# Reshaping a nanobody against a YCII-related domain

The target, a bacterial YCII-related domain-containing protein, presents a surface built from helices, strands and loops, where greasy side chains lie among charged ones. A nanobody covers this surface with its three binding loops, CDR1, CDR2 and CDR3.

Target sequence: MLVICYSAKAQESKETKKLQFVYTLKLIPRLLDDKNWAQSDNEAVSAHFKQLKTYLSEGKLVMAGRTLNSDESQFGIVVLEVNSEAEARTIMENDAAVKAGIMTAQLLPFYTALIRKTE

Starting nanobody: QVQLVESGGGLVQPGGSLRLSCAASGFTLSSYVMGWFRQDPGKEREFVAALRWSKGSTAYADSVKGRFTISRDNAKNTLYLQMNNPKPEDTAVYYCARGFGYNPFSKFDEADYWGQGTQVTVSS

Predicted structure:
Amino acid sequence: MLVICYSAKAQESKETKKLQFVYTLKLIPRLLDDKNWAQSDNEAVSAHFKQLKTYLSEGKLVMAGRTLNSDESQFGIVVLEVNSEAEARTIMENDAAVKAGIMTAQLLPFYTALIRKTE
Amino acid sequence: QVQLVESGGGLVQPGGSLRLSCAASGFTLSSYVMGWFRQDPGKEREFVAALRWSKGSTAYADSVKGRFTISRDNAKNTLYLQMNNPKPEDTAVYYCARGFGYNPFSKFDEADYWGQGTQVTVSS
């Protein structure tokens, strides 16, 4: 009598999906006045931009931009494509402008419904 | 098309004065910070002065404070750099630039459009 040893490996977990998140950025009120920018504030924003360029080269950044107004309604956005919410949250929390406390940020799940192809 | 066209460079004696101009077209200046950068051969461009167009607020590199004045003529869409009491170390190619950053303009990689540059030479 043959005993059939059935060993079904669970199918490999679902395909690795890239997920999209947006984090919004707002300058703290002190920096809405151009005269109040200190050297450390300038360095934090420069580091923030450098981080975004790195994420772009790694394929993790979909787009980043900001509104061009200078009043309190200004904001920036960073749209990420990453493997998990945890990864997106780590990126947002490590953003140099956020860590320096010169911008506040909020992470939201995101869906890119339309995007123009660049030439 | 965004265009930035500098003029007014040339030879100046120490203690003299020179005014650079940058004619801008093809965009809404009131949305941007405009700036002047300069470059020594073999080095990266360095910040000189910036002006937020809508508010007229300005920022200057320490090396030029009190000597250089950035200003604008809103009717002519023209940015200026008045260079008073120039020194030999101010000799450089001067570039007009449009800034897209949050700050009042401190790094060359935070600009997306540049003029072709105008040479300023301060005799030694």

Residues are numbered sequentially along each chain, without an antibody numbering scheme. Every statement about binding is inferred from predicted structures, and nothing here has been measured. Each candidate is made from, and compared with, the current lead, the best design so far.

## CDR3 and the target's helices and strands

We begin with Tyr102Arg. The binder's Tyr102 nestles among target residues Leu27, Trp37, Val45, Arg66 and Met103. If this replacement goes ahead, the current lead is predicted to remain by far the better binder. The candidate has no reliable pose, so its contacts cannot be read. A positive charge probably suits neither the greasy pocket nor the neighboring Arg66.

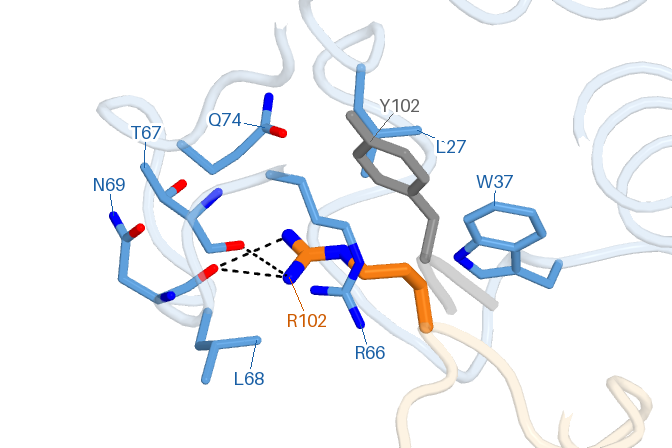
Tyr102Arg, with the old side chain in gray, the new one in orange, and target residues including Leu27, Trp37 and Arg66 in blue. Here and below, any dashes link polar atoms that lie close in one sampled model; the text counts only contacts that most of the models share.

The next candidate pairs Tyr102Arg in that pocket with Phe105Tyr, where the binder's phenylalanine has no consistent target contact. If both are introduced, predicted binding weakens greatly. No dependable pose emerges, and the arginine alone could account for that.

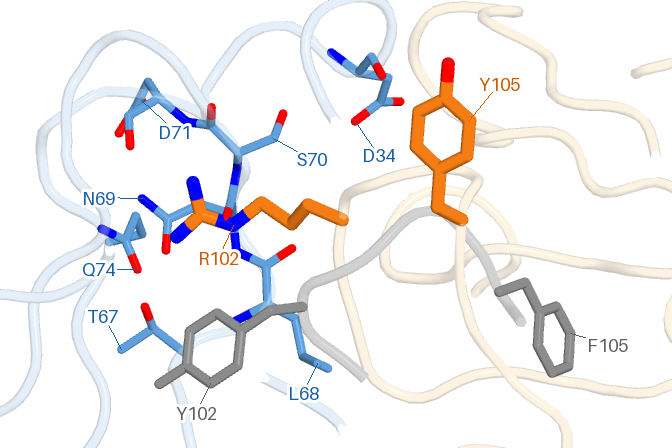
Tyr102Arg and Phe105Tyr laid onto the earlier design's pose, with target residues including Asp34, Leu68 and Gln74.

Glu110Met replaces a CDR3 glutamate that hydrogen-bonds to the target's Ser46. If we introduce it, what we see in the prediction is tighter binding. Met110 rests against Val45 and Phe49 on the target helix. The binder's Asn103 and Phe105 also gain packing against Asn42, while its Lys107 loses packing against Ser46. A flexible, nonpolar chain covering a hydrophobic patch seems worth more than the lost hydrogen bond, which water can readily supply. This candidate becomes the current lead.

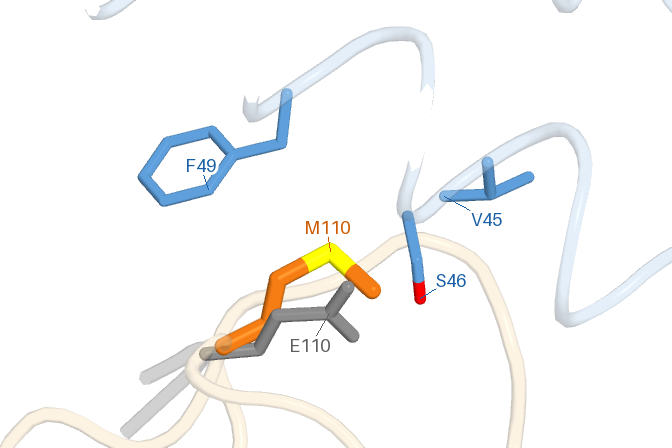
Glu110Met beside target residues Val45, Ser46 and Phe49.

Tyr102Arg is now tried alongside Met110, in a lead whose tyrosine touches the target's Leu27, Trp37, Arg66 and Met103. With this replacement, computed binding comes out far weaker than for the current lead. The pose is uncertain, and the new helix contacts apparently cannot make up for the missing ring.

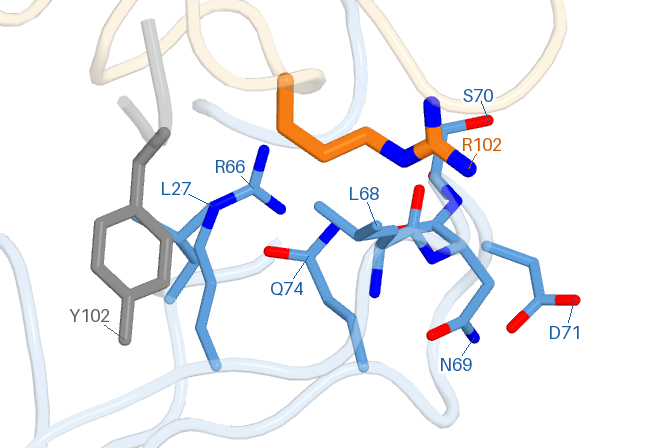
Tyr102Arg laid onto the earlier design's pose, with target residues including Leu27, Arg66 and Gln74.

Tyr102Arg and Phe105Tyr follow together, with Tyr102 in its pocket and Phe105 now leaning on the target's Asn42. Once they are introduced, the nanobody is expected to become a much weaker binder. It finds no convincing placement, and the likely damage at position 102 hides any effect of Tyr105.

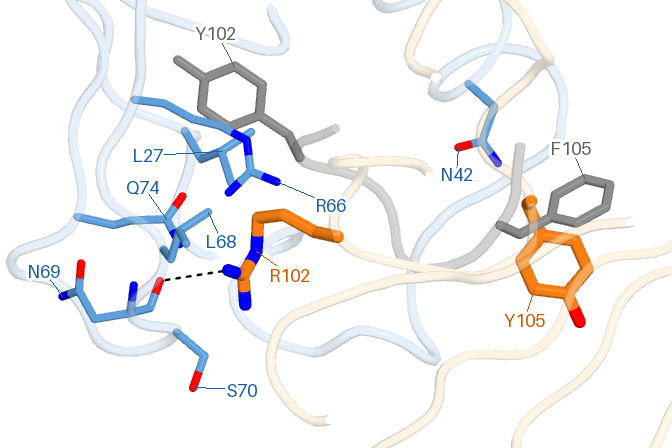
Tyr102Arg and Phe105Tyr, with target residues including Leu27, Asn42 and Arg66.

## The contacts at Asp34 and Arg66

Ser57Lys changes a CDR2 serine that packs against the target's Asp34 and hydrogen-bonds to it. What this replacement produces in the model is far weaker binding. With no trustworthy pose, the cause is unclear. Lysine might seem a natural partner for aspartate, but it may be too long for this spot, and the binder's Arg52 already pairs with that charge.

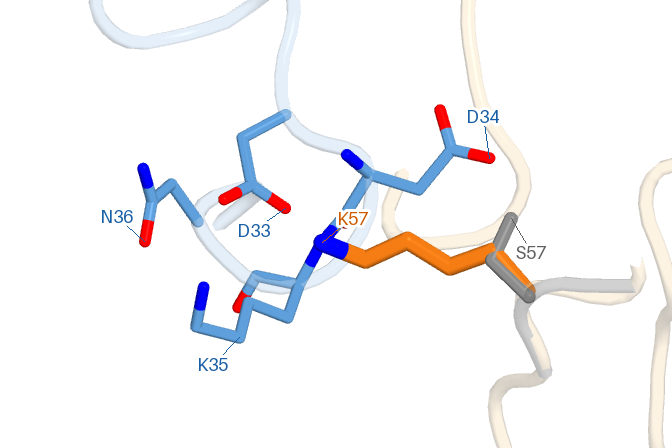
Ser57Lys laid onto the earlier design's pose, near target residues Asp33, Asp34, Lys35 and Asn36.

Gly101Asp adds a side chain in CDR3, where the glycine's backbone hydrogen-bonds to the target's Arg66. If it goes ahead, the current lead is predicted to stay well in front. The candidate cannot be placed with confidence. Glycine may provide room or a backbone shape that aspartate cannot, even with an opposite charge nearby.

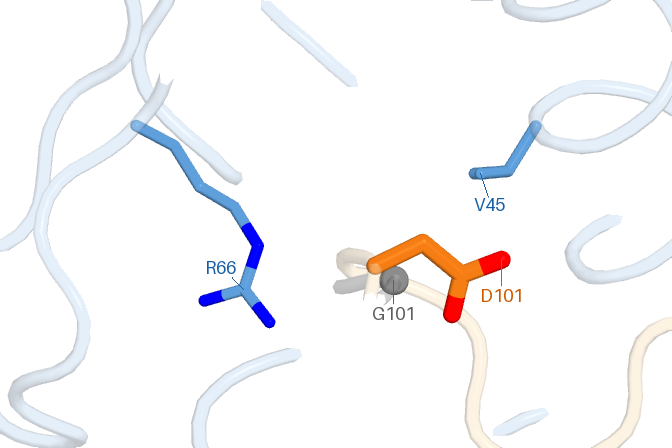
Gly101Asp with target residues Val45 and Arg66.

## The middle of CDR3

One candidate combines Phe105Tyr and Lys107Ser. The binder's Phe105 lies against the target's Asn42, while Lys107 only grazes Gln39. If the pair is introduced, predicted binding improves. Tyr105 just brushes Asn42, and Ser107 just brushes Ser46. Elsewhere, Tyr102 regains the target's Val45, while Asn103 loses packing on Asn42 and Pro104 loses it on Trp37. The loop may be settling differently, but these contacts do not clearly explain the gain or apportion it. Both replacements enter the current lead.

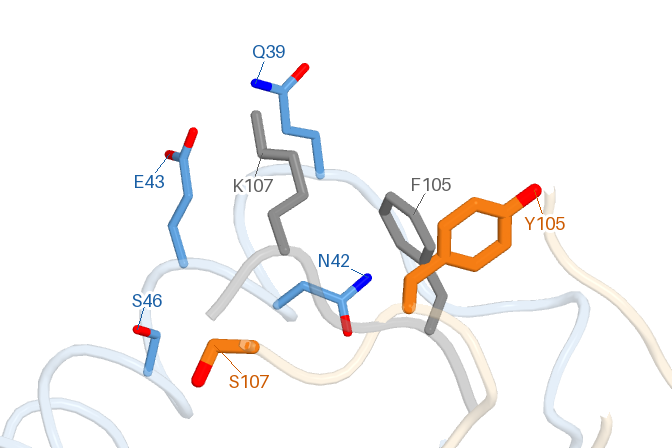
Phe105Tyr and Lys107Ser with target residues Gln39, Asn42, Glu43 and Ser46.

In this lead, Tyr102Arg replaces a ring touching the target's Leu27, Trp37, Val45, Arg66 and Met103. If we introduce it, the prediction shows much looser binding. The pose is again unresolved, suggesting that the altered loop still depends on its tyrosine.

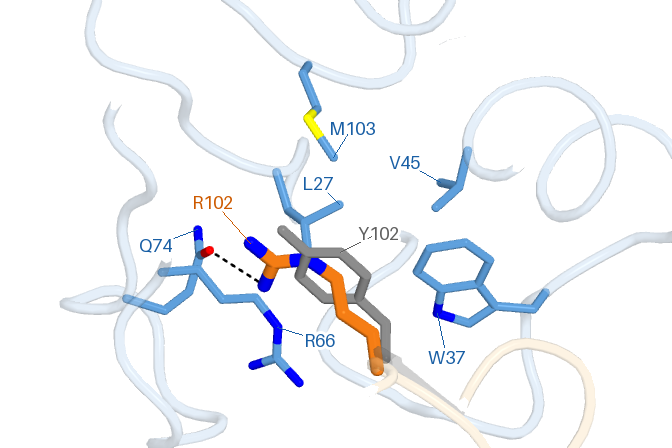
Tyr102Arg among target residues including Leu27, Trp37, Val45, Arg66 and Met103.

Ser107Lys restores the binder's original lysine where serine lightly touches the target's Ser46. With this replacement, modelled binding comes out weaker than for the current lead. Lysine makes the same glancing contact, so the contacts offer no explanation. The comparison does isolate position 107: with Tyr105 present, the predictions prefer serine.

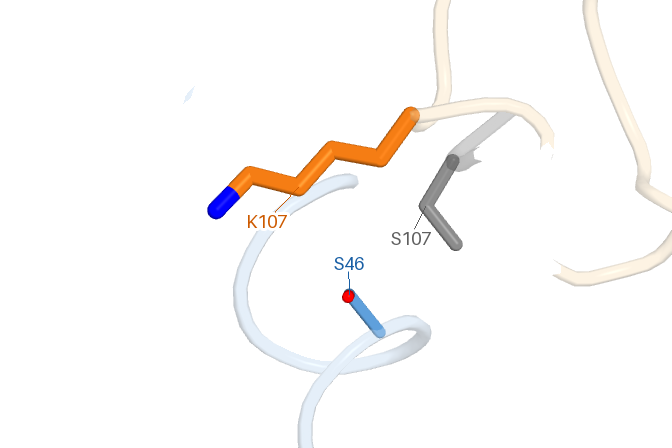
Ser107Lys beside target residue Ser46.

Pro104Tyr replaces a binder proline that only skims the target's Asp34. Once it is introduced, the nanobody becomes a weaker binder in the prediction. Tyr104 packs against Asp34 and hydrogen-bonds to it, but Tyr102 loses Val45. Proline's rigidity may help position the loop, and a new contact need not repay the cost of disturbing it.

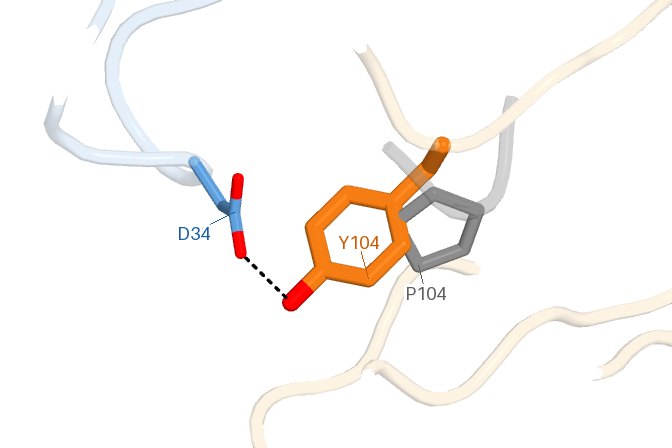
Pro104Tyr beside target residue Asp34.

## The helix face at Phe49 and Lys53

Phe100Leu and Asp109Glu come together. The binder's Phe100 packs against the target's Phe49 and makes a backbone hydrogen bond to Arg66. Asp109 touches Phe49 and Lys53, forming a salt bridge with the lysine. What the pair produces is far weaker predicted binding.

Leu100 keeps the backbone bond but loses Phe49. Glu109 gives up Phe49 and Lys53 to pack against and hydrogen-bond with Ser46, and Met110 loses Val45. Both replacements look conservative, yet ring shape and side-chain reach probably matter here. Their separate effects remain unknown.

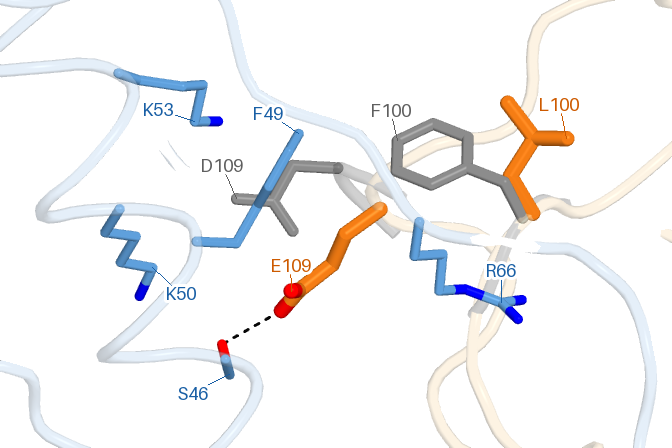
Phe100Leu and Asp109Glu with target residues Ser46, Phe49, Lys50, Lys53 and Arg66.

## The target's loops and the adjoining pocket

Ser31Tyr and Arg52Lys alter CDR1 and CDR2 together. The binder's Ser31 sits against the target's Leu68, while Arg52 packs against Asp34 and forms a salt bridge with it. If both go ahead, the current lead is predicted to be outperformed. Tyr31 and Lys52 keep the same partners, salt bridge included. The ring may cover Leu68 more fully, or lysine may fit better beside Asp34, but neither replacement is tested alone. Both are carried into the current lead.

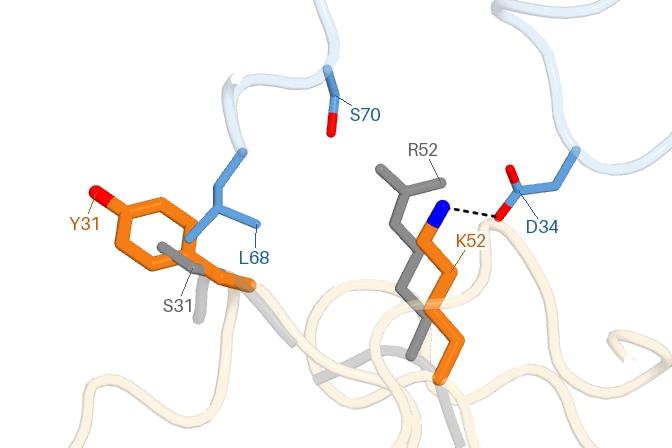
Ser31Tyr and Arg52Lys with target residues Asp34, Leu68 and Ser70.

Tyr102Arg is tested on this background, where the tyrosine still fills the pocket lined by the target's Leu27, Trp37, Val45, Arg66 and Met103. If it is introduced, binding is expected to weaken sharply. This time there is a pose to inspect. Arg102 touches Leu27, Trp37 and Arg66 and hydrogen-bonds to Gln74, but loses Val45 and Met103. Its charge also sits near that of Arg66, supporting the idea that poorer packing and repulsion both count against it.

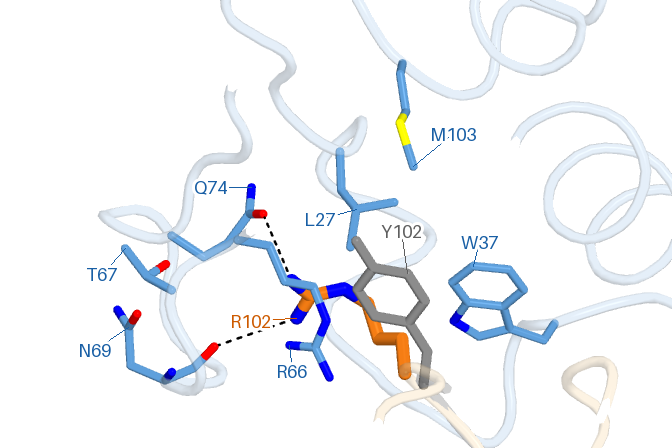
Tyr102Arg with target residues including Leu27, Trp37, Arg66, Gln74 and Met103.

Another candidate joins Tyr102Arg, in the same pocket, with Asn103Ala. The binder's Asn103 packs against the target's Trp37 and hydrogen-bonds to Asn42. If we introduce both, we see far looser computed binding.

Arg102 keeps Leu27, Trp37 and Arg66 and hydrogen-bonds to the backbone of Thr67 and Asn69, but again brings like charges together. Ala103 retains Trp37 without the Asn42 bond. The binder's Lys55 gains contact with Asp34, while Met110 loses Val45. Since the arginine alone is so costly, the alanine's share cannot be judged.

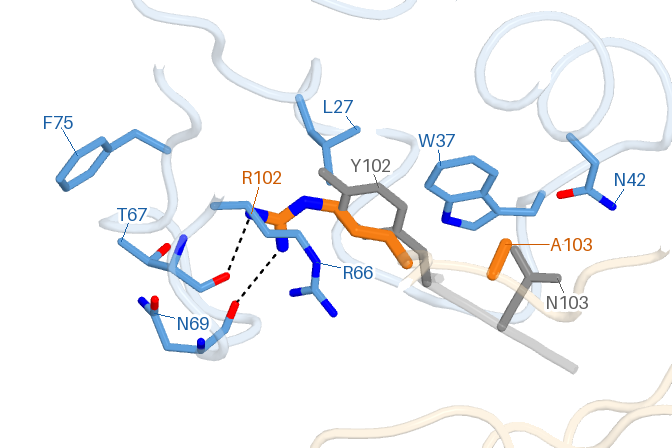
Tyr102Arg and Asn103Ala with target residues including Trp37, Asn42, Arg66, Thr67 and Asn69.

Tyr31Arg and Tyr32His replace neighboring CDR1 rings that both lie against the target's Leu68. With this pair, predicted binding comes out far weaker than for the current lead. Arg31 still reaches Leu68, but His32 makes no lasting contact. More polar side chains probably cover the leucine less well, although either replacement could be responsible.

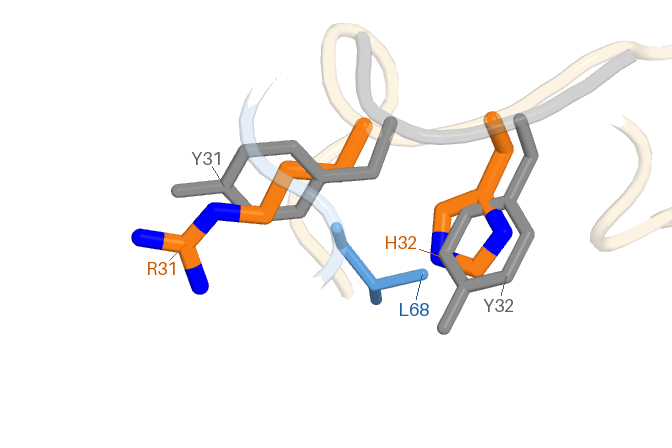
Tyr31Arg and Tyr32His beside target residue Leu68.

## The interface as a whole

The best design carries Ser31Tyr, Arg52Lys, Phe105Tyr, Lys107Ser and Glu110Met. It is predicted to bind far better than the starting nanobody, and its interface is modelled with confidence.

Final nanobody: QVQLVESGGGLVQPGGSLRLSCAASGFTLSYYVMGWFRQDPGKEREFVAALKWSKGSTAYADSVKGRFTISRDNAKNTLYLQMNNPKPEDTAVYYCARGFGYNPYSSFDMADYWGQGTQVTVSS

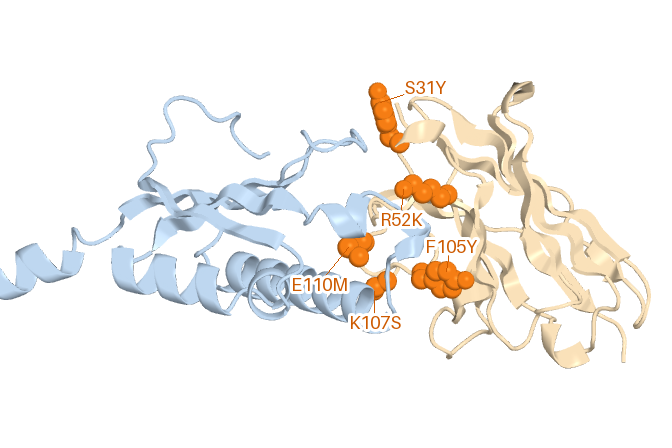
The whole final complex, with the target in pale blue, the binder in pale orange, and side chains that differ from the start as orange spheres.

The predictions favor a binder that covers this target's hydrophobic patches. Tyr102 fills the pocket formed by the target's Leu27, Trp37, Val45, Arg66 and Met103. Nonpolar Met110 spans Val45 and Phe49, aromatic Phe100 also meets Phe49, and the rings of Tyr31 and Tyr32 cover Leu68.

Around these patches, the favored design keeps well-placed polar partners: positive Lys52 for the target's Asp34, short, negative Asp109 for Lys53, Asn103 for Asn42, and the backbone of Phe100 for Arg66. The predictions also prefer glycine at binder position 101, proline at 104, and serine at 57 and 107 over the larger residues tried there.

Above all, they argue against arginine at position 102, which fares poorly in every background. They also discourage making the CDR1 pair more polar, changing Phe100 and Asp109 together, or adding a charge merely because an opposite one lies nearby.